The target was the tail completion protein: MARTLLDLANSLERRVAKLDEEASKAAVKVALTIIGDLVYVTPVDTSQALSNWQVSLNSPVDSKIPPYYPGLQGSTQRASASAALEAARSVLSGKKPGDKIYISNVLPYIRRLNDGYSAQAPAGFVERAVLIGRKHAGKLKIKV

The starting antibody Fv, numbered sequentially along each chain, was: VH: EVTLKESGPALVKPTQTLTLTCTFSGFSLSASDINVGWIRQPPGKALEWLANIYANDNKNYNPSLKNRLTISKDTSKNQVVLTMTNMDPVDTATYYCARGLNSAFDVWGQGTMVTVSS VL: DIQMTQSPSSLSASVGDRVTITCLASEDIYIGLAWYQQKPGKAPKLLIYANSPSDSGVPSRFSGSGSGTDYTLTISSLQPEDFATYYCQQGFDSPYTFGGGTKVEIK

Computed backbone of the complex, before any changes:
Amino acid sequence: MARTLLDLANSLERRVAKLDEEASKAAVKVALTIIGDLVYVTPVDTSQALSNWQVSLNSPVDSKIPPYYPGLQGSTQRASASAALEAARSVLSGKKPGDKIYISNVLPYIRRLNDGYSAQAPAGFVERAVLIGRKHAGKLKIKV
Amino acid sequence: EVTLKESGPALVKPTQTLTLTCTFSGFSLSASDINVGWIRQPPGKALEWLANIYANDNKNYNPSLKNRLTISKDTSKNQVVLTMTNMDPVDTATYYCARGLNSAFDVWGQGTMVTVSS
Amino acid sequence: DIQMTQSPSSLSASVGDRVTITCLASEDIYIGLAWYQQKPGKAPKLLIYANSPSDSGVPSRFSGSGSGTDYTLTISSLQPEDFATYYCQQGFDSPYTFGGGTKVEIK
Repeated sequence: MARTLLDLANSLERRVAKLDEEASKAAVKVALTIIGDLVYVTPVDTSQALSNWQVSLNSPVDSKIPPYYPGLQGSTQRASASAALEAARSVLSGKKPGDKIYISNVLPYIRRLNDGYSAQAPAGFVERAVLIGRKHAGKLKIKV
Repeated sequence: EVTLKESGPALVKPTQTLTLTCTFSGFSLSASDINVGWIRQPPGKALEWLANIYANDNKNYNPSLKNRLTISKDTSKNQVVLTMTNMDPVDTATYYCARGLNSAFDVWGQGTMVTVSS
Repeated sequence: DIQMTQSPSSLSASVGDRVTITCLASEDIYIGLAWYQQKPGKAPKLLIYANSPSDSGVPSRFSGSGSGTDYTLTISSLQPEDFATYYCQQGFDSPYTFGGGTKVEIK
């Protein structure tokens, strides 16, 4: 279960054009914080699960991708996490005010991992990442 | 072998527009996690990131220079072009292009020194 | 913007010394930090990203560590070819920002 930044971005879009630009940058920062936590906490063997944390604008991703750096027993975790973050940055660099940000993982077993089926991460690690991102947003100041 | 090479004028007068071309080989700008960036370094000073461009044509600019910078690419020629308007002597620096990968710049060009003076 | 504060700005050391360079980010960068080595007249060379060597050619005496806002480059036994300027750079959020550099000189 991944929470979108849509609610945060929508609440900020009711302002003047300059505020809209600042709110859009804030939404990008929150999305990066969420996916940053997710890609480093998601249990790994071949790096496929963490590589499939995908960011998109205006619609969710509905297909999986191969691991960025395939390997066994977590051997490529840092490389694949870094690649996933860079891919997210490439999408988010095109975000405009009003765009909705989606963070998706379509692997069938991602919910089992989030239920605590792997010793590498506690149950609820997705919800924790979202909470971290929401705390970061609550610290932002927007001047009009 | 991955290589990048900067080309452009060594001397520019104040107020002129600088155009720099990065020609690269050994990789294509085709994957979502690859970018090409521009970084400059004034003599004896620290590095300053300027801009980057991704395969999907999305771009980032240093906000302190955003109104002066334009980055573009020609994937058929393996080239990335940076323009910087209204040059000033404080813009005197070595300009580098580099491949961005995994949130770092893992291969750099040799750099080109650009001097801005009358 | 994420500010990178690098220290020390310079240091003098002897061959064989253990050298530690630190970099403080103004906010969490989720180990998205790079370390570069630059010799006079040359382009920077990536040594470390996300606390790991950039490739197998990076000598094992170079190591990165840290998380959150605090990051360290360690050279376990300084060699003559290691006298250079070192820069950190956060790659987490645009604008990508560099530290001010640490010049490592012969004592």

All structures and outcomes described here came from computed predictions, not from binding measurements.

The first variant carried VH N102F, in CDR-H3, where the asparagine rested against target Ser82. It was predicted to be very harmful. The complex could not be modelled reliably, so crowding by the ring was only a possible explanation, and the starting design remained the running best.

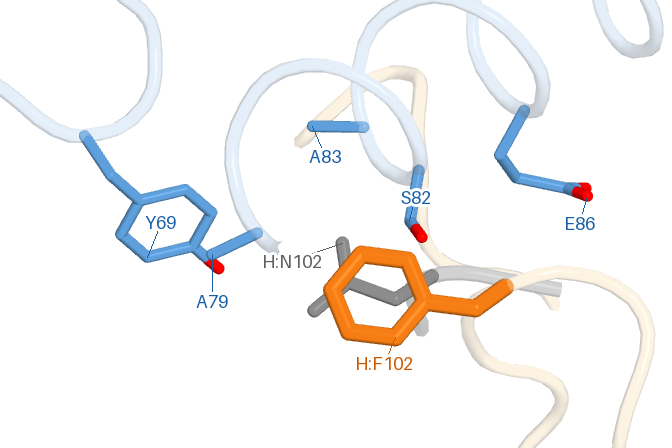
VH N102F, with the old side chain in gray, the new one in orange, and target Tyr69, Ala79, Ser82, Ala83 and Glu86 in blue. Only one of the repeated predictions is pictured each time, with dashes for its possible hydrogen bonds; only those that persist from model to model count as bonds in the text.

In CDR-H2, VH N56L replaced an asparagine that hydrogen-bonded to the backbone of target Ser90. This too was predicted to be strongly harmful and was dropped. No trustworthy binding mode emerged, though leucine's shape may have fitted poorly against the target helix.

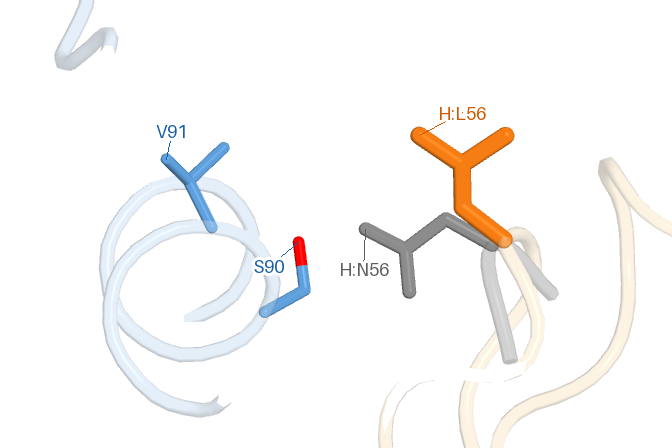
VH N56L, overlaid on the earlier design's pose, beside target Ser90 and Val91.

VL I31Y changed a CDR-L1 isoleucine that lay against target Tyr40. Predicted to be very helpful, it became the running best. The tyrosine kept that contact and also reached target Arg78, which lost its hydrogen bond to VL Ser52, while VH Asn102 gained packing and a hydrogen bond with target Tyr69. An aromatic ring suits both tyrosine and arginine neighbors, but the benefit may also have come from the wider adjustment of the interface.

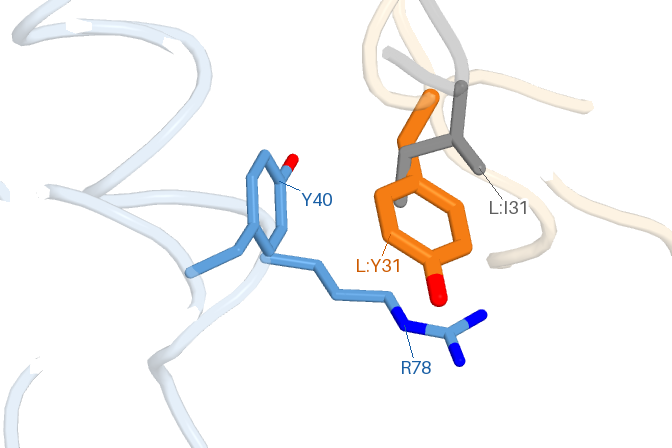
VL I31Y with target Tyr40 and Arg78.

On that background, VH N102Y replaced the asparagine that now touched target Tyr69 as well as Ser82. The substitution was predicted to be severely harmful, and Asn102 stayed. As with phenylalanine, there was no dependable model of the complex, which suggested that this position had little room for a ring.

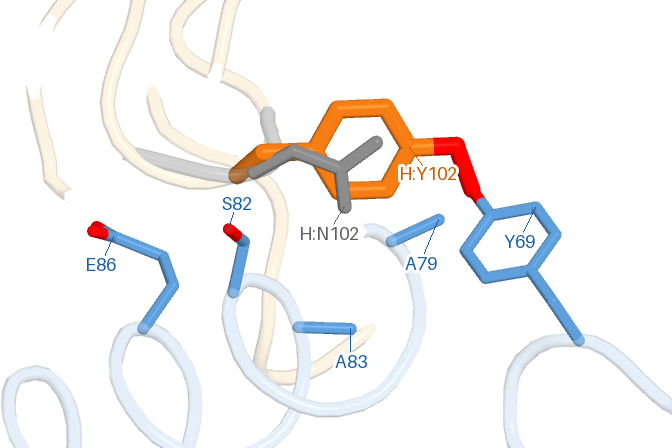
VH N102Y among target Tyr69, Ala79, Ser82, Ala83 and Glu86.

Next door, VH S103L removed a serine that hydrogen-bonded to target Arg89 and, through its backbone, to target Glu86. This variant was predicted to be helpful and took over as the running best, with VL Tyr31 retained. Leucine preserved the backbone bond and settled against target Ser82, Leu85, Glu86 and Arg89. New hydrogen bonds linked VH Tyr54 to target Arg89, VH Asn56 to target Ser90 and the VH Asn102 backbone to target Glu86, although the VL Phe92 backbone let go of target Arg89. Covering the nonpolar parts of this helical face probably outweighed the loss of the hydroxyl.

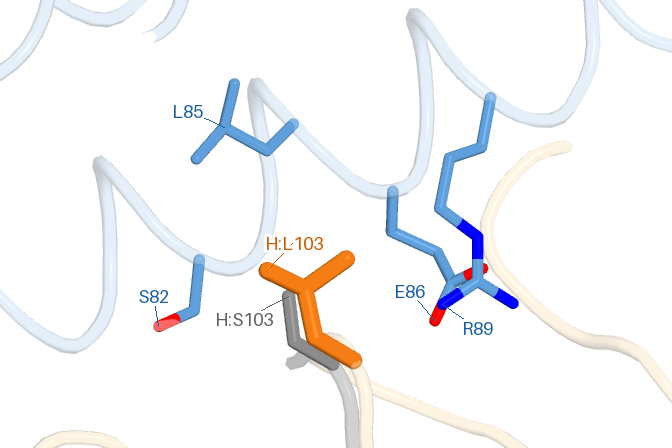
VH S103L with target Ser82, Leu85, Glu86 and Arg89.

In CDR-L3, VL F92L shortened a side chain that leaned on target Leu32. It was predicted to be harmless but no improvement, so phenylalanine was kept. Leucine made the same contact, while VH Asn56 lost its bond to the backbone of target Ser90. Hydrophobic contact here apparently did not require a ring.

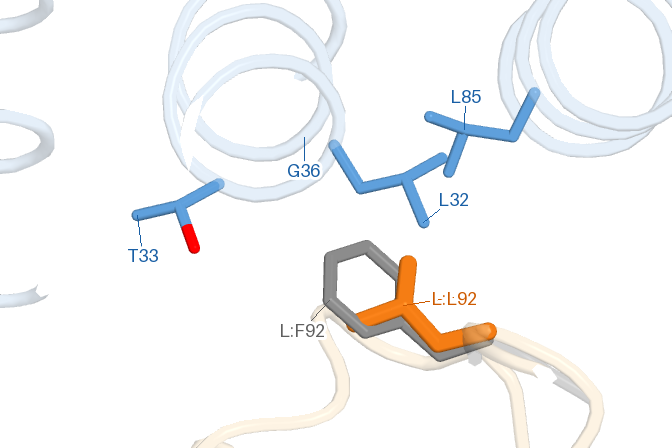
VL F92L near target Leu32, Thr33, Gly36 and Leu85.

VH Y54R altered a CDR-H2 tyrosine that lay across target Glu86, Arg89, Ser90 and Ser93, hydrogen-bonding to the glutamate and the arginine. The prediction was that it would be harmful, and it was set aside. The new arginine formed a salt bridge with target Glu86 but brought positive charge close to target Arg89. Bonds from VH Asn60 to target Ser93 and from the VH Asn102 backbone to target Glu86 also disappeared. Repulsion and the missing ring likely cost more than the salt bridge returned.

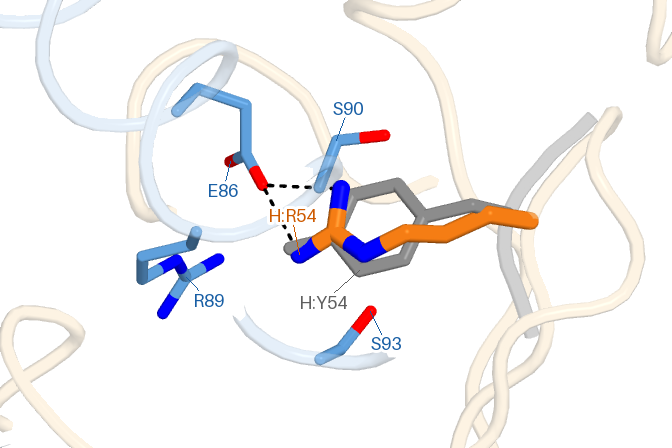
VH Y54R with target Glu86, Arg89, Ser90 and Ser93.

VL Y96L took away a CDR-L3 tyrosine that both pressed against target Arg89 and hydrogen-bonded to it. This was predicted to be harmless, leaving the running best unchanged. Leucine only grazed the arginine, which also lost its contacts with VH Leu103 and the VL Gly91 backbone. A new hydrogen bond from VL Ser94 to the same arginine may have compensated.

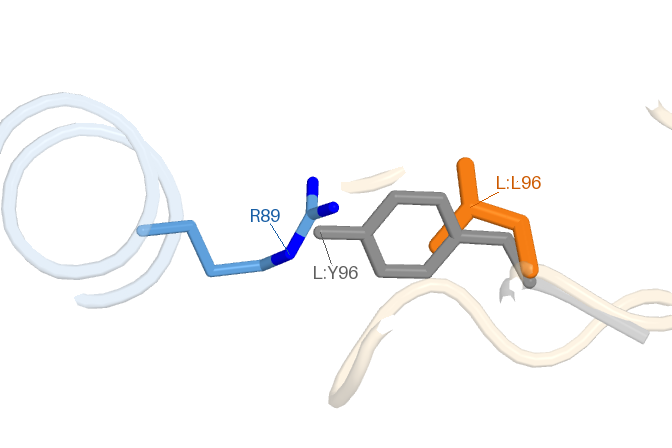
VL Y96L beside target Arg89.

VH N60D put a charge on a CDR-H2 residue that hydrogen-bonded to target Ser93. The variant was predicted to be neutral and was not carried forward. Aspartate still touched the serine without bonding to it, and VH Tyr54 lost its hold on target Glu86 and its packing against target Arg89. The contacts did not explain why these losses cost so little.

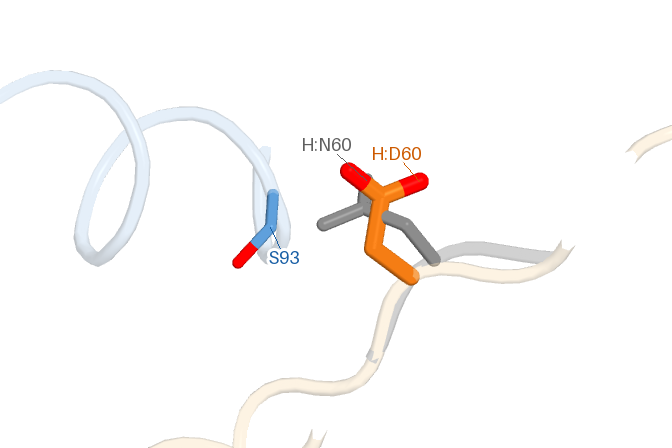
VH N60D beside target Ser93.

VH N56V returned to the asparagine that by now bonded to both the backbone and the side chain of target Ser90. Valine was predicted to be harmless, though it offered no gain and was not kept. It scarcely reached the serine, so those bonds seemed dispensable in this design. The contrast with leucine could have reflected valine's smaller size, or the support of VL Tyr31 and VH Leu103, which the earlier variant lacked.

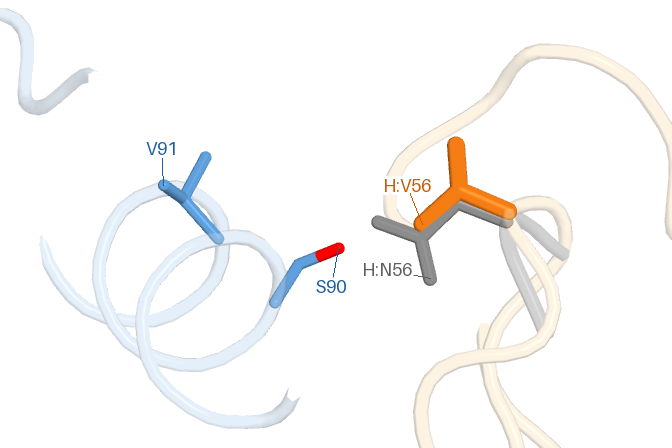
VH N56V with target Ser90 and Val91.

VL Y31S trimmed the tyrosine that spanned target Tyr40 and Arg78. The predicted effect was neutral, and the running best kept Tyr31. Serine touched only target Tyr40, so contact with the arginine could hardly be the whole explanation for the earlier gain. Perhaps isoleucine had been a poor fit, or the ring mattered less once VH Leu103 was present.

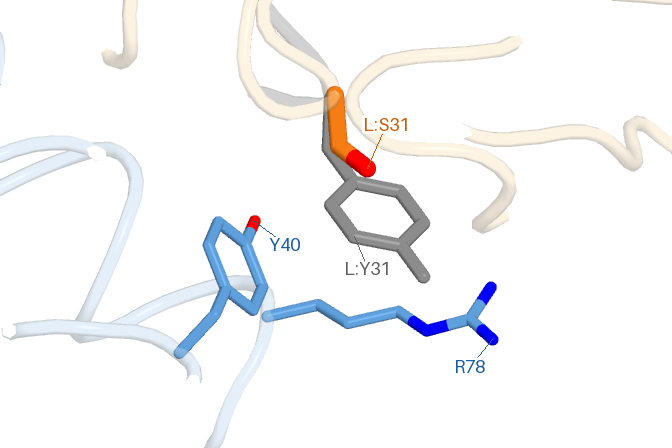
VL Y31S with target Tyr40 and Arg78.

In CDR-H3, VH L101I reshaped a side chain that only brushed target Tyr69 and Glu86. It was predicted to be harmless, with no advantage over the leucine, which stayed. Isoleucine made equally faint contact, as one might expect at a position contributing little to the interface.

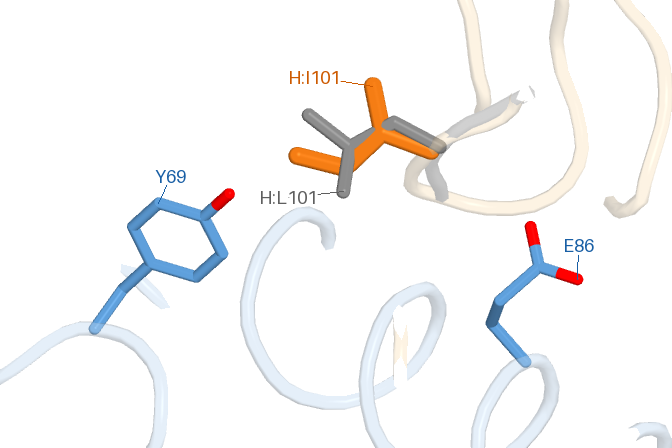
VH L101I near target Tyr69 and Glu86.

VH N102E replaced the asparagine that touched target Tyr69 and Ser82, bonding to that tyrosine and, by its backbone, to target Glu86. Glutamate was predicted to be harmful, though less so than the rings had been, and was rejected. It kept those contacts and reached target Ala83, but VH Leu103 and VL Tyr49 both came away from target Ser82. All the replacements tried here were larger than asparagine, which pointed to limited space, and a negative charge near target Glu86 may have added to the cost.

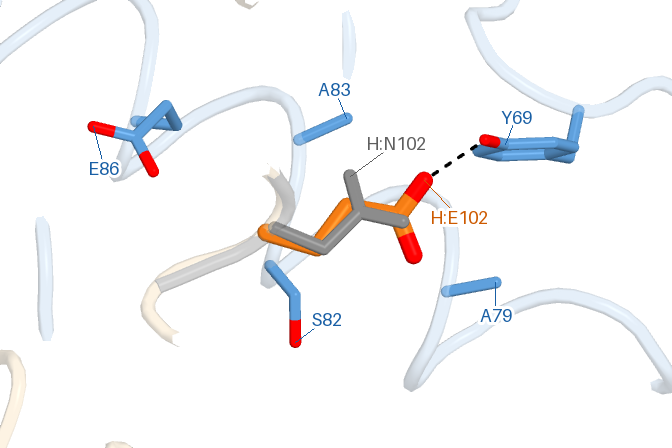
VH N102E among target Tyr69, Ala79, Ser82, Ala83 and Glu86.

VH S32T added a methyl group to a CDR-H1 serine that made a backbone hydrogen bond with target Ser90. Predicted to be neutral, it did not displace the running best. The bond survived, probably because it did not depend on the side chain, and VL Glu27 picked up a hydrogen bond to target His136.

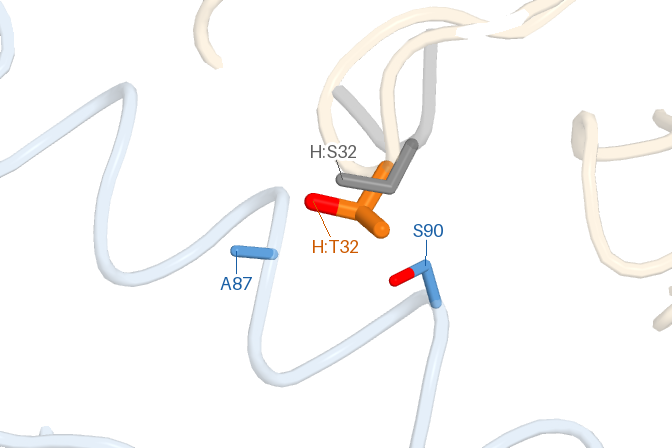
VH S32T beside target Ala87 and Ser90.

VL G91W introduced an indole in CDR-L3, where the glycine backbone bonded to target Arg89. The substitution was predicted to be harmful, and glycine was retained. That bond persisted, and the VL Phe92 backbone regained its own to the same arginine. However, VH Tyr54 lost its bond to target Arg89, VH Asn56 its bond to the side chain of target Ser90, and VH Asn102 its contact with target Ser82. The added bulk probably nudged the VH loops out of place.

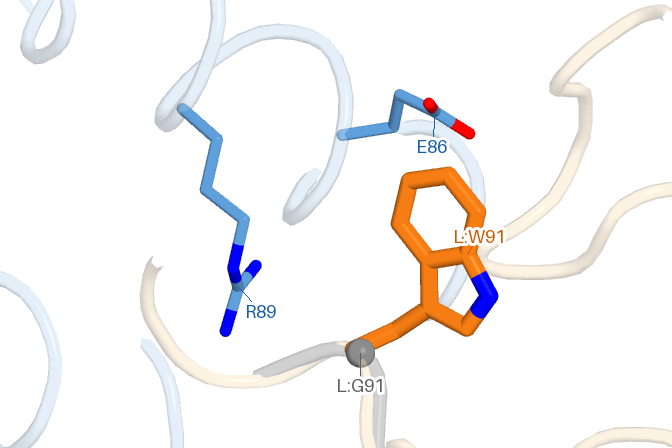
VL G91W with target Glu86 and Arg89.

The best design overall combined VL I31Y with VH S103L and was predicted to be far better than the start: VH: EVTLKESGPALVKPTQTLTLTCTFSGFSLSASDINVGWIRQPPGKALEWLANIYANDNKNYNPSLKNRLTISKDTSKNQVVLTMTNMDPVDTATYYCARGLNLAFDVWGQGTMVTVSS VL: DIQMTQSPSSLSASVGDRVTITCLASEDIYYGLAWYQQKPGKAPKLLIYANSPSDSGVPSRFSGSGSGTDYTLTISSLQPEDFATYYCQQGFDSPYTFGGGTKVEIK

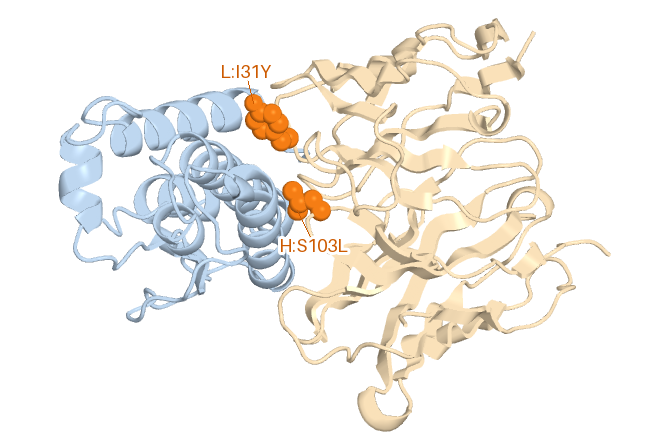
The whole final complex, with the target in pale blue, the binder in pale orange, and VL Tyr31 and VH Leu103 as orange spheres.

Taken together, the predictions favored a binder that covered the target helix from Ser82 to Ser93, centered on Glu86 and Arg89. On that face they preferred a hydrophobic leucine at VH 103, a compact, neutral asparagine at VH 102, a tyrosine able to pack and hydrogen-bond at VH 54, and glycine at VL 91. Beside target Tyr40, they favored tyrosine over isoleucine at VL 31, although serine served about as well once VH Leu103 was in place. Either phenylalanine or leucine at VL 92 suited target Leu32. The modelled interface also included salt bridges from VL Glu27 and Asp93 to target Lys29, and hydrogen bonds from VH Asn35 and Asn58 to the central helix, none of which was tested by substitution.

VH 32, 60 and 101 and VL 96 each tolerated the replacement tried, without benefit. The predictions argued against aromatic or longer acidic side chains at VH 102, arginine at VH 54 next to target Arg89, and a bulky ring at VL 91. They also disfavored leucine at VH 56 in the starting design, although valine was later tolerated there.